Mutating a minibinder against a phage tail terminator-like protein

The target is a phage tail terminator-like protein from an unclassified Caulobacter.

Target sequence: MSGTPEVAIMTALQAQLRTVDADMYDNRTARENVDFAAPAPTIAYQELTYAWATPGNVEKGASTFLQTGYLQILLRYPGGAGAGAALIRARAIRSAFRCPSSFTADGITTNISQTPQILAGYPDADGRYVVPVRVFFNAQLPN

Starting binder: DDLDRELREFEREIREFLRRDRNPRMRRVYQEFLRQLRGVKNIEEFLRLLAKFESRFLRVAAELARESQ

Predicted starting complex, target first:
Amino acid sequence: MSGTPEVAIMTALQAQLRTVDADMYDNRTARENVDFAAPAPTIAYQELTYAWATPGNVEKGASTFLQTGYLQILLRYPGGAGAGAALIRARAIRSAFRCPSSFTADGITTNISQTPQILAGYPDADGRYVVPVRVFFNAQLPN
Amino acid sequence: DDLDRELREFEREIREFLRRDRNPRMRRVYQEFLRQLRGVKNIEEFLRLLAKFESRFLRVAAELARESQ
Repeated sequence: MSGTPEVAIMTALQAQLRTVDADMYDNRTARENVDFAAPAPTIAYQELTYAWATPGNVEKGASTFLQTGYLQILLRYPGGAGAGAALIRARAIRSAFRCPSSFTADGITTNISQTPQILAGYPDADGRYVVPVRVFFNAQLPN
Repeated sequence: DDLDRELREFEREIREFLRRDRNPRMRRVYQEFLRQLRGVKNIEEFLRLLAKFESRFLRVAAELARESQ
């Protein structure tokens, strides 16, 4: 299978995310550049994106480098129904990715580098209530 | 200590949303959640309570959406 180190990070983080709610993960998760049909307006879903830090310094003869970044989880919850369910989900995700913790896939260990950030909620264009959660990570990757 | 701080922060946040919600059925869900939050003693109880009330909030939201059609 593909051995790109970034895939190992994504695999580890998403395996952990699945433990929060397997049905949401398996059936109601939108991903970058993947066809996804939003469910009925009364059904919540989540959307995943990754932000990868650009290396600021060239590694000086070391065989590994530190990759940092975050996984952003947009919790897209039914509109007009208050914030309770979305806030609850955001806190469950924060608990699953508490700092410090780490998760290993394909021989790469991904560390949770700070307490996940829960951002202020806002309505989206479809009338849903959106709560962003950012899971900050790092991993030592081979050159 | 860390759980106690998180519970107090979350309770404050839920009270702000309760203050703004005018639907009596939704208000009852917020109020019951707040009551049960005060009884949480550990992380396992917290996570079980979260799962329970996420379902209740969503169920009430779906009922209200159907009634508006």

All structures and binding effects here come from computation, not measurement.

Trial 1. Q: Would dropping E54V+L58I+A62Y from the panel mean missing a better binder? A: No, predicted binding declines sharply, and the starting design remains the template. In its third helix, E54 hydrogen-bonds to target Y77 and forms a salt bridge with R89, which valine cannot do. Binder L58 rests against target Y77, P78 and A85, while A62 only grazes T42. The variant cannot be placed reliably, so its new contacts are unknown.

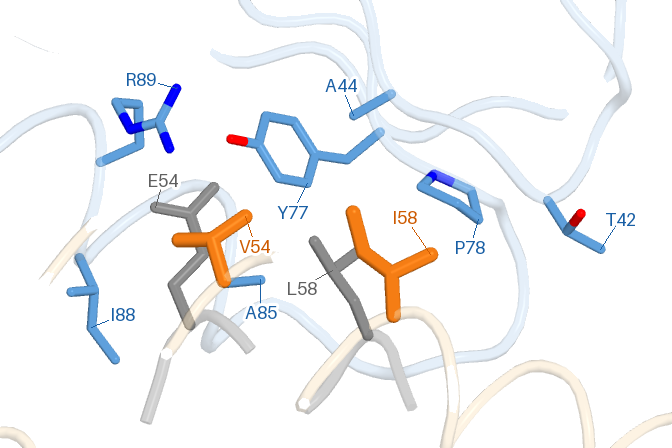
E54V and L58I near target Y77, P78, A85 and R89, with old side chains gray, new ones orange and target residues blue. The close-ups each come from a single predicted structure, whose polar contacts are dashed; the text counts only contacts that most of the models share.

Trial 2. Q: Does E9Y+F17L+E54D improve recognition of the target? A: No, predicted recognition is much worse, with no dependable bound model. In the template's first helix, E9 brushes target R91 and F17 covers A83 and L87. Aspartate keeps the charge at binder position 54 but is one carbon shorter, and may not reach target Y77 and R89.

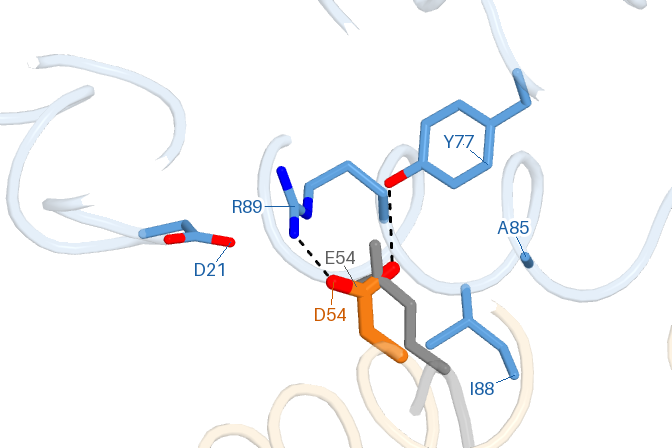
E54D with target Y77, A85, I88 and R89.

Trial 3. Q: Could L47M+F53M cost the binder some of its grip? A: Yes, the modelled grip loosens. Binder M47 packs against target A92, where leucine only skimmed S95, and position 53 still just grazes target I88. Although binder E9 gains a salt bridge to target R91, F10 and E13 lose their packing against target L87, and Y30 loses its hydrogen bond to the A83 backbone. These indirect losses may outweigh the gains.

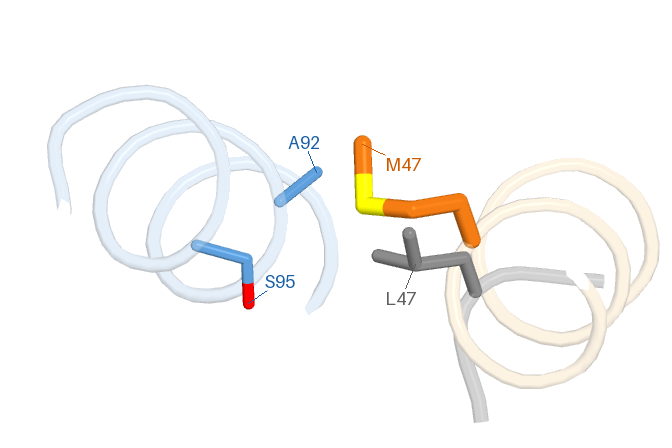
L47M with target A92 and S95.

Trial 4. Q: What does F10S+E54D do to affinity? A: It lowers predicted affinity greatly, leaving no trustworthy arrangement of the complex. The template's F10 lies against L87, I88 and R91 on a target helix, a surface that small, polar serine could hardly cover. E54D is again accompanied by another mutation, so its own cost is unknown.

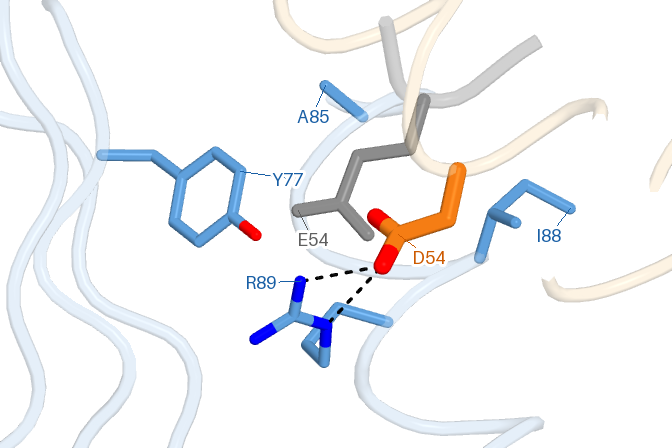
E54D beside target Y77, A85, I88 and R89.

Trial 5. Q: Would F17R+I43W bind less well than the template? A: No, it is predicted to bind better and becomes the template. Binder R17 gives up target A83 but still contacts L87, plausibly through its aliphatic stem. In the third helix, W43 packs against target S95 and R98, where isoleucine scarcely reached S95. Binder A61 also gains target A81, while Y30 loses its hydrogen bond to A83. The broad tryptophan ring may help, but neither mutation is tested alone.

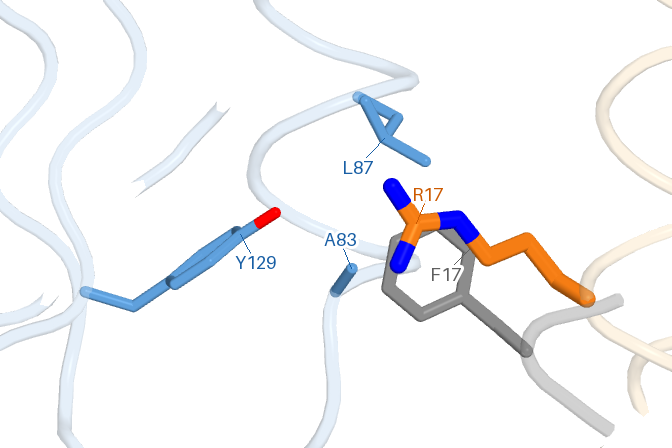
F17R with target A83, L87 and Y129.

Trial 6. Q: Would skipping M26L+F57Y+A61L overlook a better binder? A: No, predicted binding falls steeply, and no convincing complex emerges. The template's F57 sits against target G84, A85 and I88, a close, nonpolar fit that may not accommodate a hydroxyl. Binder A61 meets target loop residue A81, which M26 also brushes, so leucine at 61 could crowd that loop.

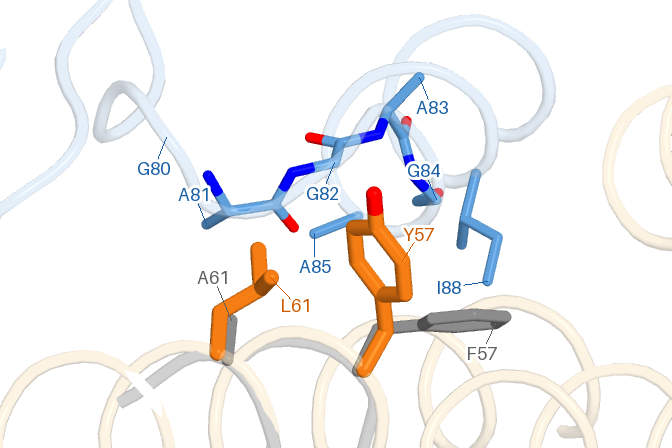
F57Y and A61L, overlaid on the template's pose, near target A81, G84, A85 and I88.

Trial 7. Q: Is the target better recognized by E13K+M26L+F33H? A: No, predicted recognition worsens greatly, and the binder's position is uncertain. The template's E13 lies against target L87 and pairs with R91, so lysine would put like charges together. Histidine also brings polarity to the second helix, where F33 meets target I88. M26L recurs, with its separate effect unresolved.

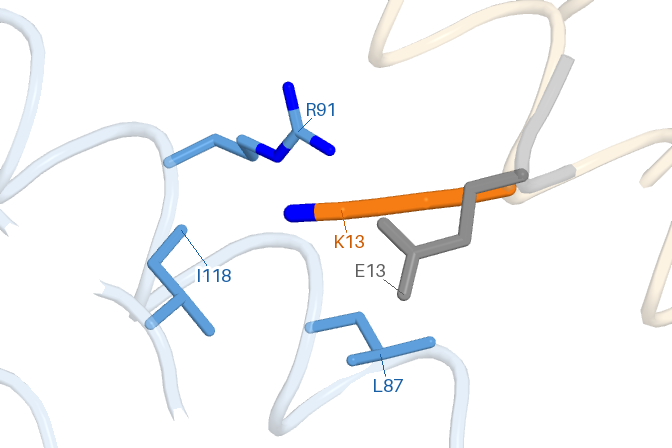
E13K, overlaid on the template's pose, with target L87, R91 and I118.

Trial 8. Q: Could E6D+W43P weaken the binder's hold? A: Yes, the predicted hold is far weaker. Binder E6 forms salt bridges with target R91 and R94. The shorter D6 keeps the R94 bridge but trades the other for a backbone hydrogen bond with R91. Binder P43 has no lasting target contact, losing the tryptophan's packing against S95 and R98. Reduced reach at either position could explain the drop.

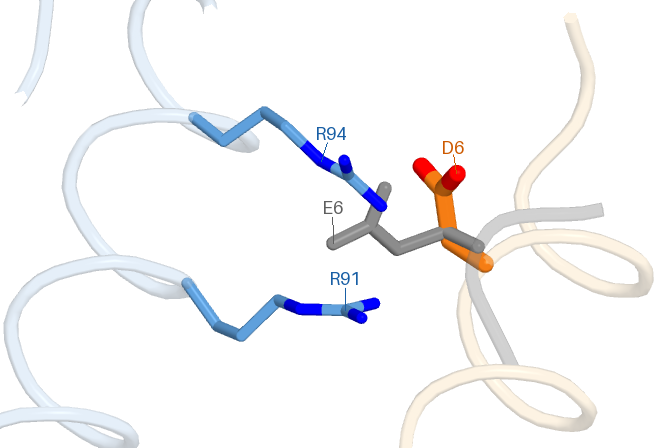
E6D with target R91 and R94.

Trial 9. Q: How does L47A+E54V affect affinity? A: Predicted affinity drops heavily, and the variant has no reliable placement. The template's L47 only skims target A92 and S95, whereas E54 combines polar bonds with packing against target Y77, A85, I88 and R89. Losing the glutamate seems the likelier cause, though alanine could also weaken the binder's own fold.

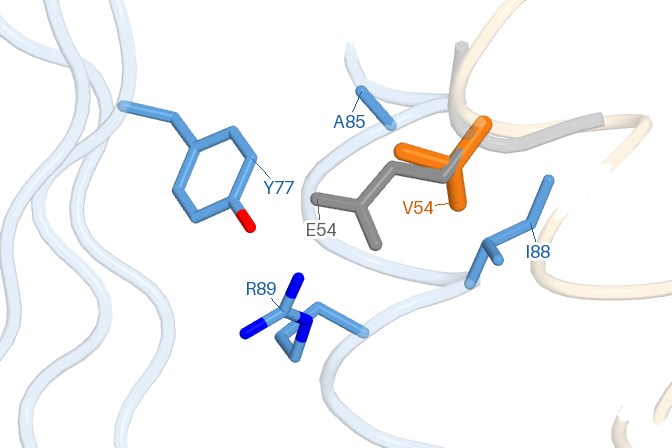
E54V, overlaid on the template's pose, with target Y77, A85, I88 and R89.

Trial 10. Q: Would D2E+F46Y be a poorer binder than the template? A: No, predicted binding improves, and this becomes the template. Binder D2 has no persistent contact, while the longer E2 just reaches target R98 and C99. Binder Y46 grazes target R91 as well as the S95 that phenylalanine brushed. Packing against target A81 passes from binder A61 to M26. An acid nearer an arginine may help, but such light contacts do not clearly explain the gain.

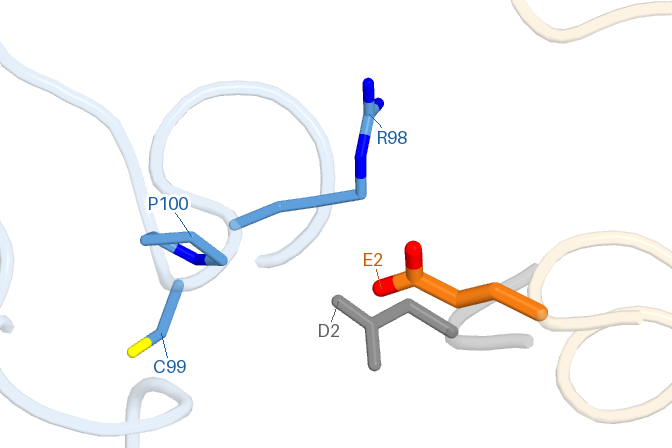
D2E with target R98, C99 and P100.

Trial 11. Q: Would leaving out E6R+L47A+E54Y sacrifice a better binder? A: No, binding is expected to be far poorer, and the complex cannot be modelled with confidence. Binder R6 would face target R91 and R94 with a repelling charge. Bulky, neutral Y54 cannot replace the salt bridge to target R89, and L47A shortens a side chain that only brushes target S95.

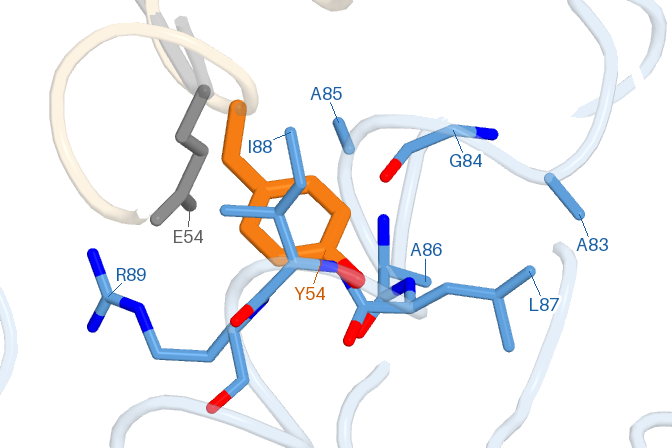
E54Y, overlaid on the template's pose, with target A83 through R89.

Trial 12. Q: Does F10Y+E54K+F57V sharpen recognition? A: No, predicted recognition deteriorates badly. The binder adopts a different pose, in which none of the mutated residues keeps a stable target contact. In the template, F10 and F57 both pack against target I88, and E54 pairs with R89. Adding a hydroxyl, shrinking a hydrophobic side chain and reversing a charge could each disturb that arrangement.

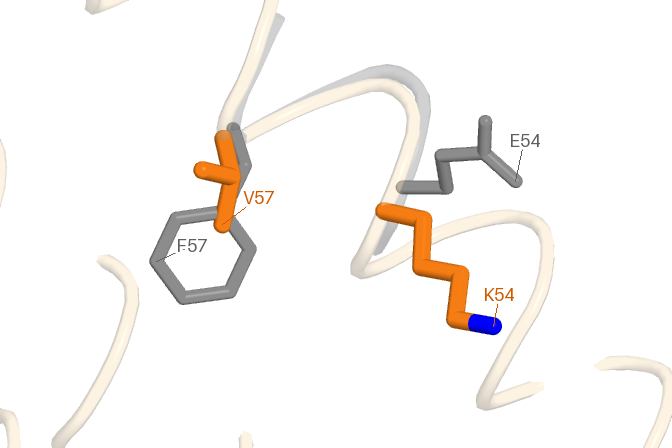
E54K and F57V, with the template overlaid on the variant's pose and no target residue near enough to draw.

Trial 13. Q: Might E9R+F10L+L50V loosen the grip? A: Yes, the computed grip loosens greatly. Binder L10 keeps target R91 but loses L87 and I88, while V50 keeps I88 and A92 but loses R91. Binder R9 grazes target R91 and no longer R94. Binder E6 trades its bridge to target R94 for a hydrogen bond to S95, and M26 and E54 lose packing against A81 and R89, respectively. New contacts from binder Y46 to target A92 and L47 to V20 apparently cannot offset the thinner central packing.

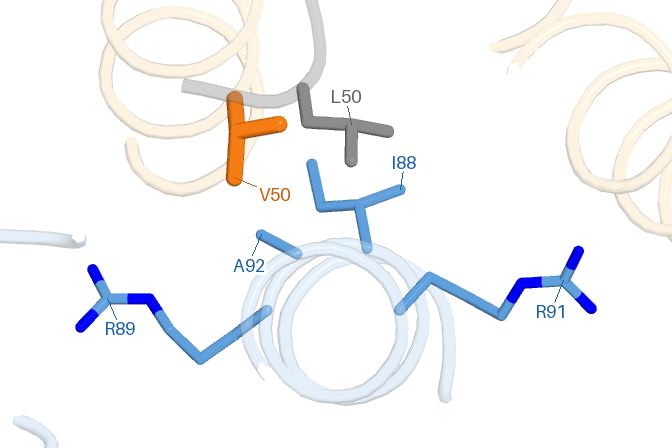
L50V with target I88, R89, R91 and A92.

Trial 14. Q: What happens to affinity with Y46W+F53W? A: Predicted affinity falls a long way. Binder W46 turns a glancing contact with target S95 into a hydrogen bond, and A61 regains target A81, while W53 still only grazes I88. However, binder F10 loses target L87 and I88, and E13 loses L87. The larger rings may push the first helix away from this hydrophobic patch.

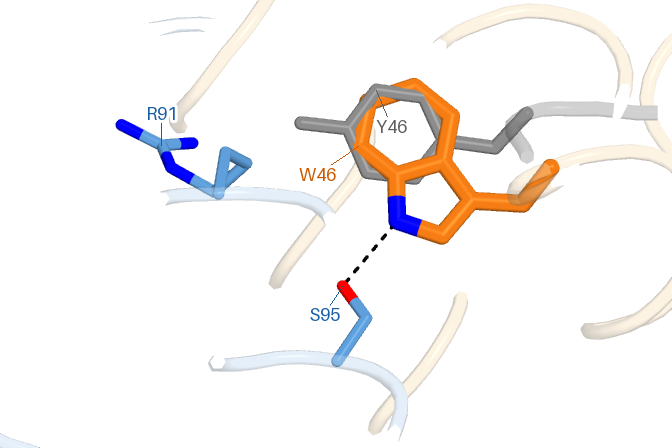
Y46W with target R91 and S95.

Trial 15. Q: Would E9D+E13K+L50K bind more weakly than the template? A: Yes, much more weakly in the prediction. The binder settles elsewhere, and the mutated residues make no sustained target contact. In the template, E9 skims target R91 and R94, E13 pairs with R91, and L50 packs against I88, R91 and A92. Both lysines would bring positive charge toward target R91, with K50 also occupying a largely nonpolar site.

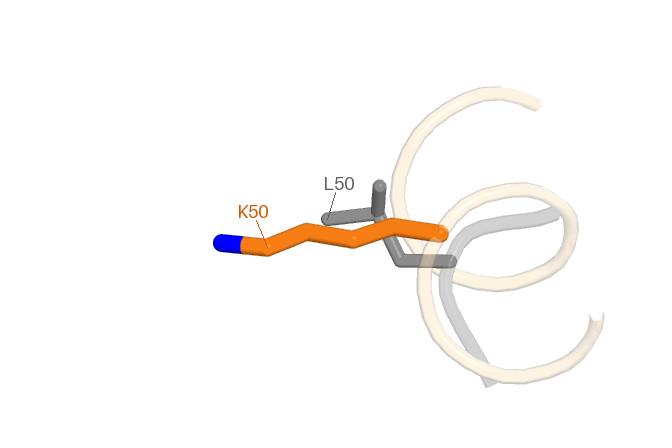
L50K, with the template overlaid on the variant's pose and no target residue near enough to draw.

Trial 16. Q: Would discarding E6Q+E13S+Y30K mean losing a better binder? A: No, predicted binding declines severely, with no credible bound model. Neutral Q6 and S13 cannot form the template's salt bridges to target R91 and R94, suggesting that merely avoiding positive charge is not enough. Binder K30 also replaces the ring lying over target G84.

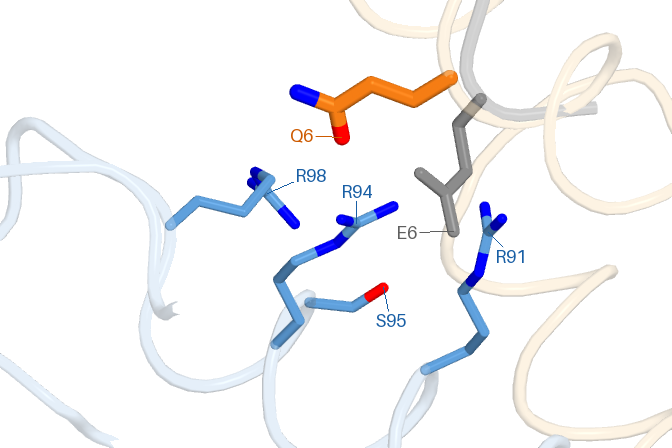
E6Q, overlaid on the template's pose, with target R91, R94, S95 and R98.

Trial 17. Q: Does M26V+F53M+V60M improve recognition of the target? A: Yes, predicted recognition improves, and the mutations are kept. Binder V26 preserves packing against target A81. M60 reaches the same residue, where valine had no regular contact, and binder L64 joins it. Binder M53 still only grazes target I88. Fuller nonpolar cover of the A81 loop is a plausible explanation. F53M also appears in the weaker variant of trial 3, so its own effect remains unclear.

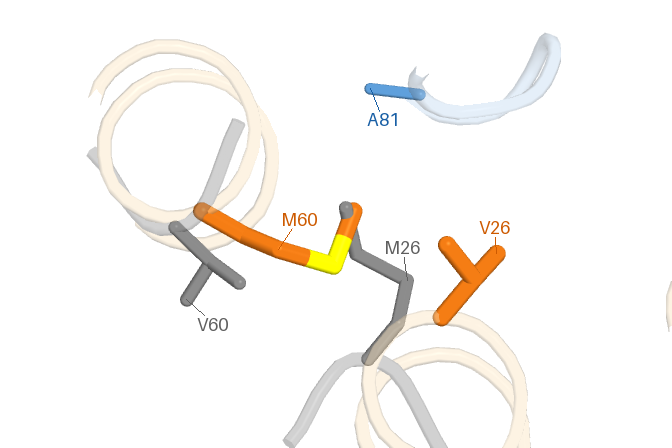
M26V and V60M with target A81.

The best design overall comes from trial 17 and carries D2E+F17R+M26V+I43W+F46Y+F53M+V60M. Its interface is modelled with confidence, and it is predicted to bind far better than the starting design.

Final binder: DELDRELREFEREIRERLRRDRNPRVRRVYQEFLRQLRGVKNWEEYLRLLAKMESRFLRMAAELARESQ

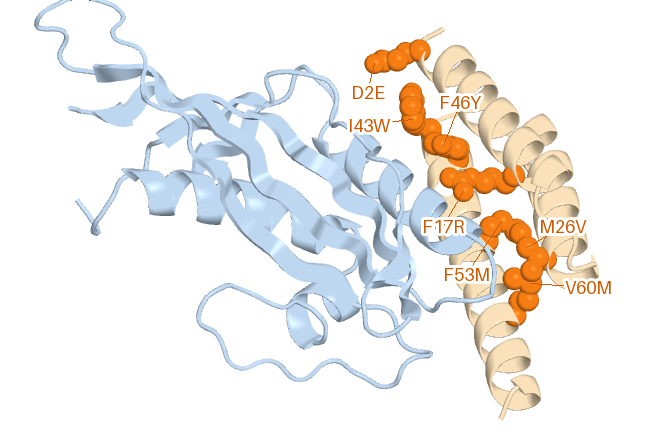
The final complex, with the target pale blue, the binder pale orange and side chains that differ from the start as orange spheres.

What does this target want? The predictions favor large hydrophobic side chains against its helix from G84 to A92, supplied by binder F10, F33, L50 and F57, which converge on target I88. Binder Y30 covers target G84 and hydrogen-bonds to the backbone there, while L58 meets Y77, P78 and A85. Nonpolar binder residues V26, M60 and L64 gather around target A81.

Around this patch, the predictions favor glutamates facing the target's arginines. In the final model, binder E54 pairs with R89 and hydrogen-bonds to Y77, E6 pairs with R91 and R94, E13 with R91, E9 with R94, and E2 with R98. Binder W43 and Y46 arrive in improved variants but are not among the final model's main contacts.

The predictions argue against shortening, neutralizing or reversing the acids at binder positions 6, 13 and 54, against smaller or more polar side chains at 10, 50 and 57, and against tryptophans at 46 and 53 together. Every trial combines mutations, so these preferences for individual positions remain inferences.